User: The target is a DUF4783 domain-containing protein from Bacteroidota: MDFMKHWILSICFIIAGFANANAQTETDMVVRALKTANPDLITTYLDDYVDMKLLDKDEVKNMSKNQAAMALKLFYSDNNIKGFEKVSDGGKGNLVYILGKLTTSGKSYSITVQLKQKNGTLYIITMRIS

The starting design is a 94-residue minibinder: SDEDREREIRRLIRKLERLLRQLEREGRLSPRIERQLEQVVREVKGVEGADIIVLTLIVQLFEILLATDDPDRIDLNVMAAEKALPILIARAAQ

Folding the sequences together gives this model.
């Protein structure tokens, strides 16, 4: 319990240090999309090309948006992904990260998302699930 | 034991912090730093911890660093790791 209060204060300082309300608003939109566990919504945030690593499969670099969207939709369906819990997010310049946990009906997966801001909008450039 | 596992996690986290500082100073992913990061990532993967999700997130974060060969991206990824690692370390230590 003691570390919860200390951690909250540290998170507040980190957020204030970035000082970009539009970037945090865009990050929160992606986090909300992840929480829906709706791959149709999540895939609207994919950039034109994405690096994707799903579980034990080999990483695919520069996967096209359409291929990445199909792979993610299949992954969500095959693994019955039901939710997302954020562990951390942050950013510097035009890069943002989101770290968290995907929840299923019996296990969880770790997920890391990296995004790049282009013209005020965040686009997913990397997704790794393990 | 739980105490042995916790000590091993703390040792690995300190090693990662030192390597991240070295990477920040050099400004590039030298073969020596890359090899040392790969070794620590393998050791983290071998630790059976109470919060496996946090340990796996630490691994994923450094796998992204190891996967990039774009010099412009290395600097930004180091900064992302610097921001996330204290949060992950605090959670892993609990």
């Amino acid at each position: 319990m003691d570390f919860m209060k200390h951690w909250i204060l540290s998170i507040c300082f980190i957020i204030a240090g970035f000082a970009n309300a539009n970037a945090q608003t865009e990050t929160d939109m992606v986090v909300r999309a992840l929480k829906t566990a709706n791959p149709d919504l999540i895939t609207t945030y994919l950039d034109d090309y994405v690096d994707m690593k799903l579980l034990d499969k080999d990483e695919v670099k520069n996967m096209s948006k359409n291929q990445a969207a199909m792979a993610l939709k299949l992954f969500y369906s095959d693994n019955n992904i039901k939710g997302f819990e954020k562990v951390s997010d942050g950013g510097k310049g035009n890069l943002v990260y989101i770290l968290g946990k995907l929840t299923t009906s019996g296990k969880s997966y770790s997920i890391t998302v990296q995004l790049k801001q282009k013209n005020g909008t965040l686009y997913i450039i990397t997704m790794r699930i393990s | 034991s739980d105490e042995d596992r916790e000590r091993e996690i703390r040792r690995l986290i300190r090693k990662l912090e030192r390597l991240l500082r070295q990477l920040e100073r050099e400004g590039r992913l030298s073969p020596r730093i890359e090899r040392q990061l790969e070794q620590v990532v393998r050791e983290v993967k071998g630790v059976e911890g109470a919060d496996i999700i946090v340990l796996t997130l630490i691994v994923q974060l450094f796998e992204i660093l190891l996967a990039t060969d774009d010099p412009d991206r290395i600097d930004l990824n180091v900064m992302a790791a610097e921001k996330a690692l204290p949060i992950l370390i605090a959670r892993a230590a609990q």

Where does it sit?

Model: Its helices 3 and 4 lie across the target's strands. Helix 3 meets target Val87, Leu99 and a polar patch of Ser110, Thr112, Arg128 and Ser130. Helix 4 covers target Lys92, Leu95, Tyr97 and Gln114. All structures and binding effects here are computed, not measured.

User: How does binding change with arginine in place of the binder's Leu57 and glutamate in place of its Arg91?

Model: Predicted binding erodes sharply. Leu57 in helix 3 rests against target Val87, Leu99 and Ser110, and Arg91 in helix 4 against Val87. The variant has no reliable placement, perhaps because charged side chains suit that partly greasy patch poorly.

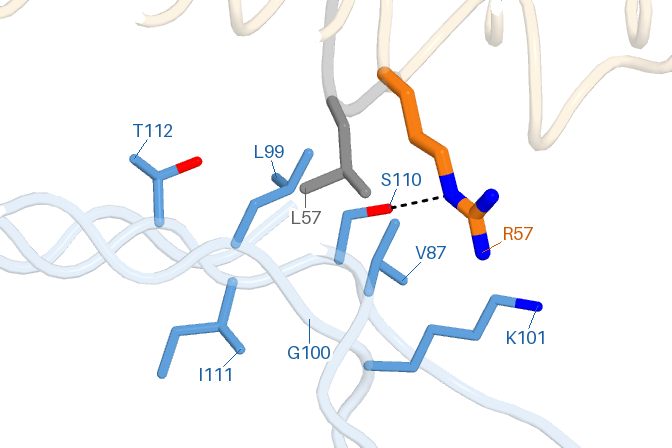
Arginine (orange) in place of Leu57 (gray), with target Val87, Leu99 and Ser110 in blue. Each close-up shows one of several predicted models, with close polar atoms joined by dashes; the description keeps to bonds found in a majority of the models.

User: Does the variant with glutamate in place of both Asp72 and Asp75 gain or lose affinity?

Model: It gains a great deal of predicted affinity and becomes the best design so far. Neither helix 4 aspartate has a steady target partner. Glu72 only grazes target Lys116 and Glu75 has no lasting contact, so the contacts don't explain the gain.

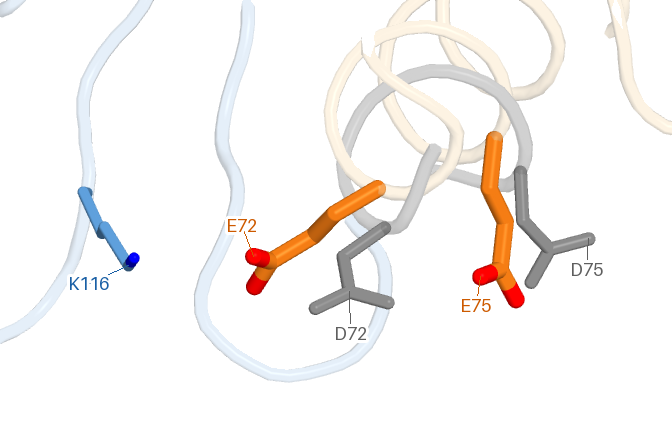
Glutamate in place of Asp72 and Asp75, with target Lys116.

User: What's the likely effect of phenylalanine in place of Glu72 and glutamine in place of Met79?

Model: A large loss in binding is expected. Position 72 trades a glancing touch on target Lys116 for one on Leu95. Met79 in helix 4 lies against target Gly91, Lys92 and Tyr97, while glutamine keeps only Lys92. Either edit could be responsible.

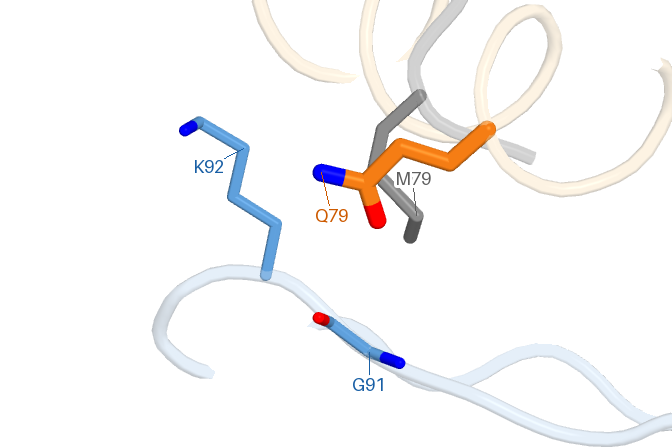
Glutamine in place of Met79, the old binder overlaid on the new pose, with target Gly91 and Lys92.

User: Would glutamate in place of both Arg73 and Met79 loosen the hold?

Model: Yes, the modelled hold loosens greatly. Position 73 in helix 4 loses its faint contacts with target Asp51, Gln114, Ile125 and Thr126. Glu79 forms a salt bridge with target Lys92 but gives up Gly91 and Tyr97. An acid at 73 may be unwelcome near target Asp51.

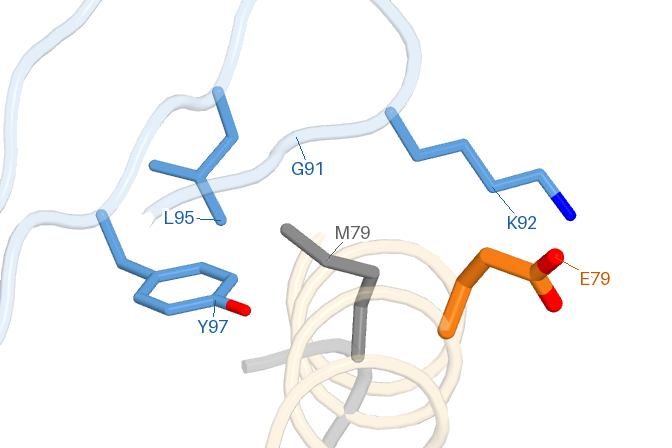
Glutamate in place of Met79, with target Gly91, Lys92 and Tyr97.

User: Against the best design so far, do tryptophan in place of Gln60 and tyrosine in place of Glu63 lose or gain affinity?

Model: Much predicted affinity is lost. In helix 3, Gln60 hydrogen-bonds to target Ser110, Thr112, Arg128 and Ser130, while Glu63 pairs with the charge of Arg128. No dependable pose remains, suggesting that bulky rings cannot reproduce this polar network.

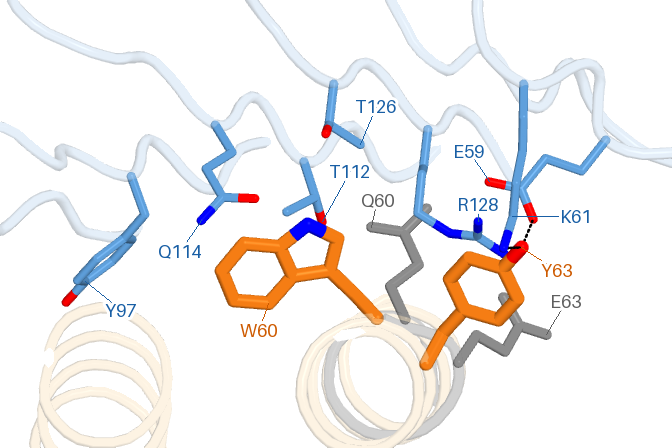
Tryptophan in place of Gln60 and tyrosine in place of Glu63, with target Thr112 and Arg128.

User: Briefly, what do tyrosine in place of Arg73 and leucine in place of Ala80 do?

Model: They leave predicted binding about as is, and neither is kept. Tyr73 swaps arginine's light contacts for a brush with target Lys116. Leu80 in helix 4 retains target Tyr97 and adds Gln114, but binder Ile64 slips off target Thr112.

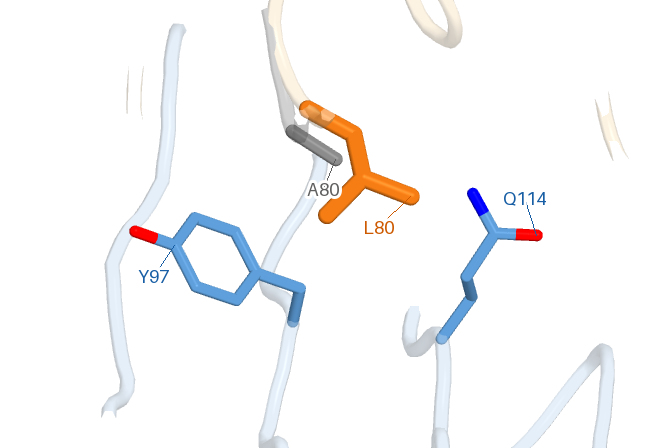
Leucine in place of Ala80, with target Tyr97 and Gln114.

User: With tryptophan in place of Leu57 and lysine in place of Ala80, does affinity rise or fall?

Model: Computed affinity falls steeply, with no trustworthy pose. Leu57 fits against target Val87, Leu99 and Ser110, and binder Ala80 against Tyr97. Both replacements are larger and may crowd the strands.

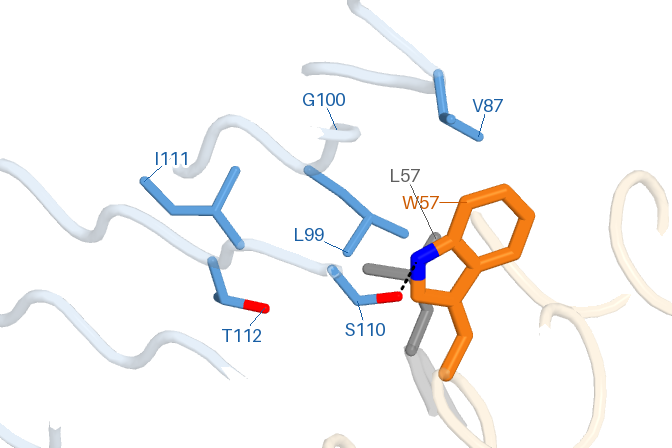
Tryptophan in place of Leu57, with target Val87, Leu99 and Ser110.

User: What should I expect from glutamate in place of Met79 and valine in place of Pro86?

Model: A predicted gain in binding, and both edits carry forward. Glu79 only skims methionine's target partners Gly91, Lys92 and Tyr97, but binder Leu76 now reaches the first two, and binder Arg73 hydrogen-bonds to target Gln114. Position 86 has no steady contact either way. Removing proline may stabilize helix 4, though that edit isn't isolated.

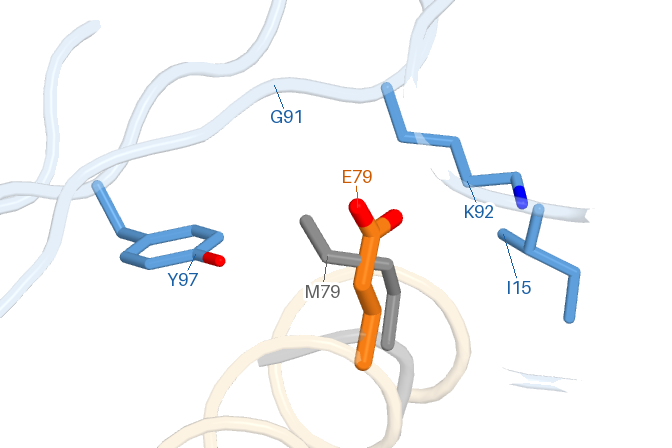
Glutamate in place of Met79, the old binder overlaid on the new pose, with target Gly91, Lys92 and Tyr97.

User: Would alanine in place of Glu63 and arginine in place of Lys83 weaken the grip?

Model: Yes, the predicted grip weakens. Alanine cannot keep the salt bridge to target Arg128. In helix 4, Lys83's hydrogen bond to target Tyr97 gives way to faint contact with Ser88 and Tyr97. Either lost polar link could matter.

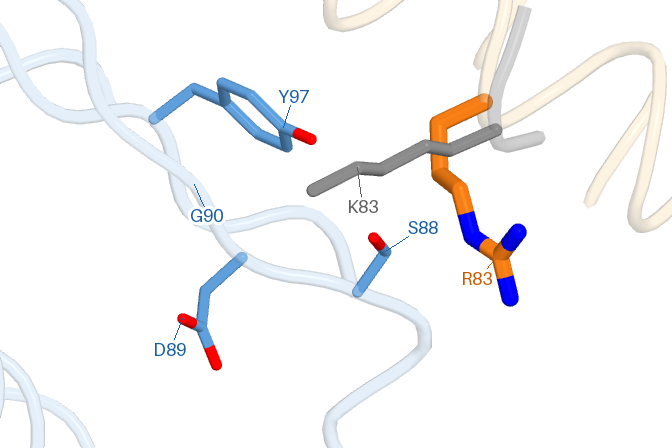
Arginine in place of Lys83, with target Ser88 and Tyr97.

User: How do arginine in place of Ile64 and proline in place of Leu76 compare with the best design so far?

Model: The variant loses predicted affinity heavily and cannot be placed with confidence. Ile64 in helix 3 leans on target Gln114, Thr126 and Arg128, and Leu76 nestles among target Gly91, Lys92, Leu95, Val96, Tyr97 and Gln114. Arginine may repel target Arg128, and proline may distort helix 4.

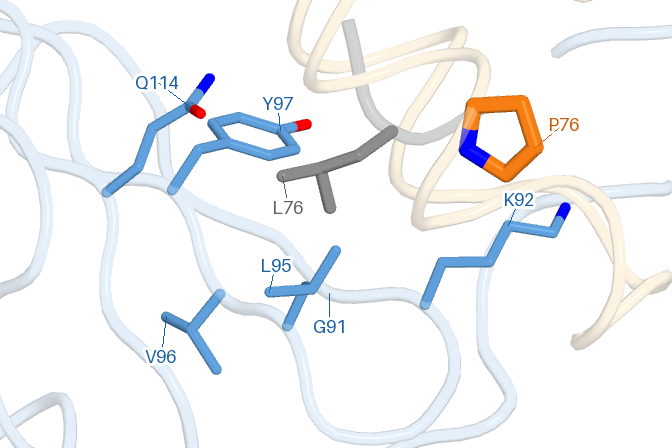
Proline in place of Leu76, overlaid on the earlier design's pose, with target Leu95, Val96 and Tyr97.

User: How is binding affected by leucine in place of Ala67 and phenylalanine in place of Arg73?

Model: Modelled binding erodes. Position 67 in helix 3 keeps its backbone hydrogen bond to target Lys61. Phe73 settles against target Leu95 and Ile125, but its ring cannot supply arginine's hydrogen bonds to Gln114 and Thr126, a plausible cost.

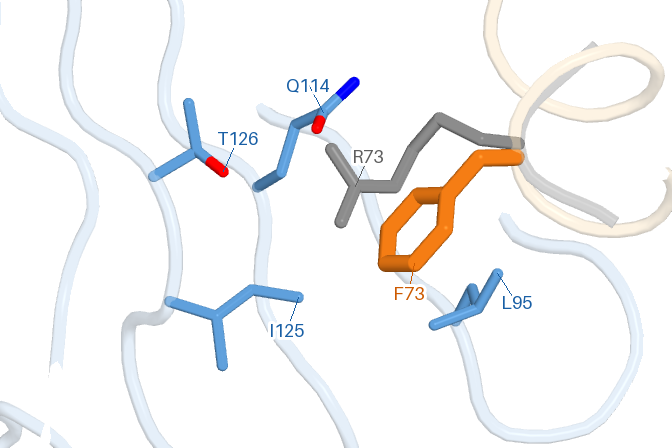
Phenylalanine in place of Arg73, with target Leu95, Gln114, Ile125 and Thr126.

User: Does the variant with tyrosine in place of Gln60 and histidine in place of Leu61 gain or lose affinity?

Model: It loses much of its predicted affinity, and its placement becomes uncertain. Gln60 ties helix 3 to target Ser110, Thr112, Arg128 and Ser130, and its neighbour Leu61 rests on target Leu99. Tyrosine may be too bulky for that network, and histidine too polar for the greasy contact.

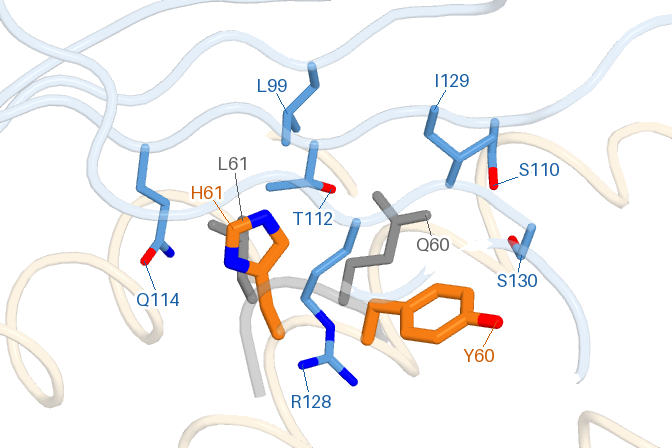
Tyrosine in place of Gln60 and histidine in place of Leu61, with target Leu99, Ser110, Thr112 and Arg128.

User: What's the likely effect of asparagine in place of Leu57 and threonine in place of Lys83?

Model: A large gain in predicted binding, making this the best design so far. Of leucine's packing against target Val87, Leu99, Ser110 and Ile111, Asn57 keeps only Leu99, but it hydrogen-bonds to the backbone of target Gly100 and Ile111. Thr83 drops lysine's hydrogen bond to target Tyr97, merely brushing it and Ser88. A small amide satisfying backbone groups plausibly helps, though the edits come together.

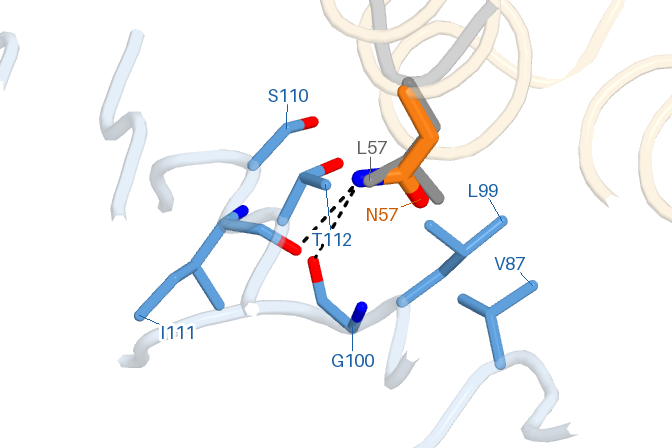
Asparagine in place of Leu57, with target Leu99, Gly100 and Ile111.

User: Would glutamine in place of Arg73 and lysine in place of Thr83 loosen the hold?

Model: Yes, the computed hold loosens markedly. Gln73 still hydrogen-bonds to target Gln114 but loses arginine's bond to Thr126 and its packing against Leu95 and Ile125, perhaps for lack of reach. Lys83 regains the bond to target Tyr97 and adds one to the Asp89 backbone, which doesn't rescue the variant.

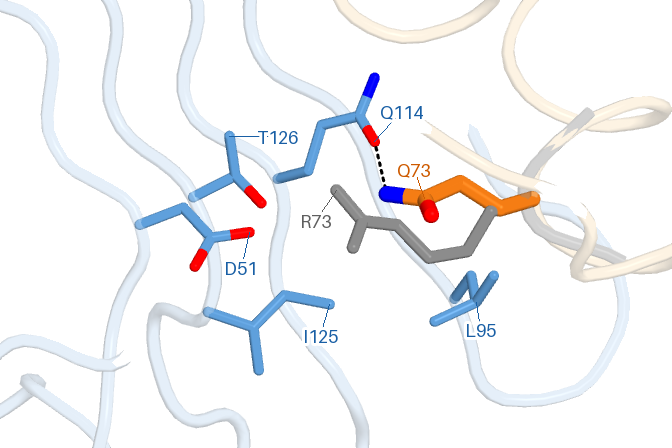
Glutamine in place of Arg73, with target Leu95, Gln114, Ile125 and Thr126.

User: Do histidine in place of Asn57 and glycine in place of Gln60 lose or gain affinity against the best design so far?

Model: They lose predicted affinity. His57 keeps the backbone bond to target Gly100, trades the Ile111 bond for one to Thr112, and packs more widely. Gly60, lacking a side chain, only grazes target Arg128. Losing glutamine's hydrogen bonds probably outweighs anything histidine adds.

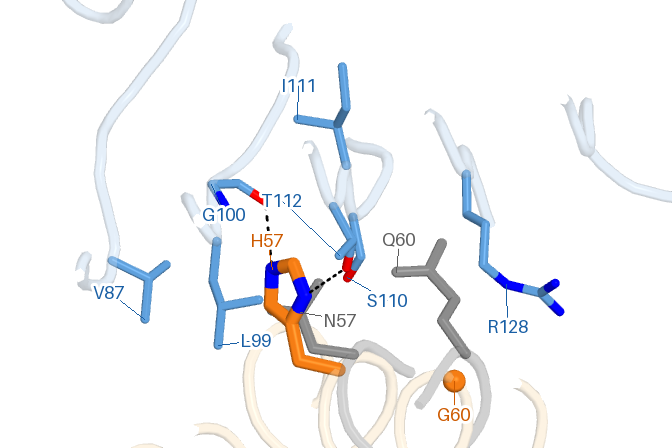
Histidine in place of Asn57 and glycine in place of Gln60, with target Gly100, Ser110, Thr112 and Arg128.

User: How do phenylalanine in place of Leu76 and tyrosine in place of Glu79 change binding?

Model: Modelled binding stays roughly level, and neither is kept. Phe76 meets the same target residues as leucine, and Tyr79 sits more firmly than glutamate against target Lys92 and Tyr97. Losses elsewhere, including binder Asn57's bond to target Gly100, may offset that.

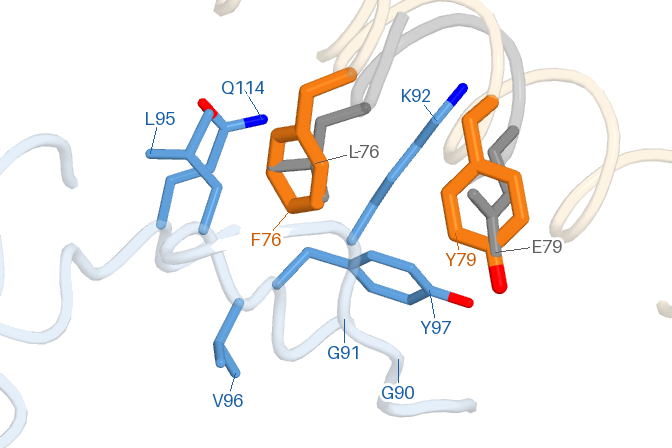
Phenylalanine in place of Leu76 and tyrosine in place of Glu79, with target Lys92, Leu95 and Tyr97.

User: With glutamine in place of Leu76 and valine in place of Ala80, is affinity gained or lost?

Model: Predicted affinity drops sharply. Gln76 keeps only target Leu95 from leucine's broad footprint, while Val80, like alanine, lies against target Tyr97. A polar amide probably suits leucine's hydrophobic niche poorly, though valine may contribute.

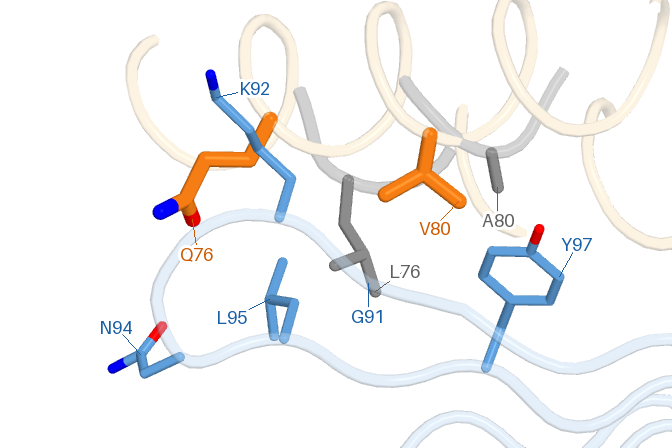
Glutamine in place of Leu76 and valine in place of Ala80, the old binder overlaid on the new pose, with target Leu95 and Tyr97.

User: Which design is best overall?

Model: The one carrying Asn57, Glu72, Glu75, Glu79, Thr83 and Val86, which has a confidently modelled interface and is predicted to bind far better than the start: SDEDREREIRRLIRKLERLLRQLEREGRLSPRIERQLEQVVREVKGVEGADIIVLTNIVQLFEILLATDDPERIELNVEAAETALVILIARAAQ

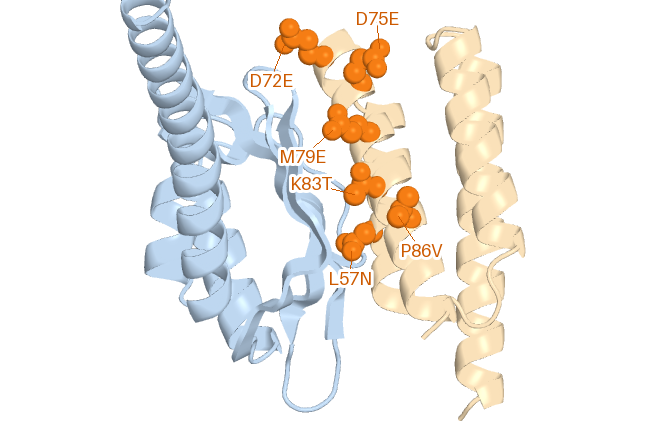
The final complex, target pale blue and binder pale orange, with side chains that differ from the start as orange spheres.

User: What does this target want from a binder?

Model: On helix 3, the predictions favor amides at 57 and 60 that hydrogen-bond to the target's strands, glutamate at 63 opposite target Arg128, and hydrophobic side chains at 61 and 64.

On helix 4, they favor arginine at 73 reaching target Gln114 and Thr126, leucine or perhaps phenylalanine at 76, and a nonpolar residue at 80 against target Tyr97. Glu72, Glu75, Glu79, Thr83 and Val86 accompany predicted gains, but their individual roles are unresolved.

The predictions disfavor arginine or tryptophan at 57, rings or glycine at 60, positive charge at 64 or 80, an acid at 73, and proline or glutamine at 76. Since every variant pairs edits, these preferences remain inferences.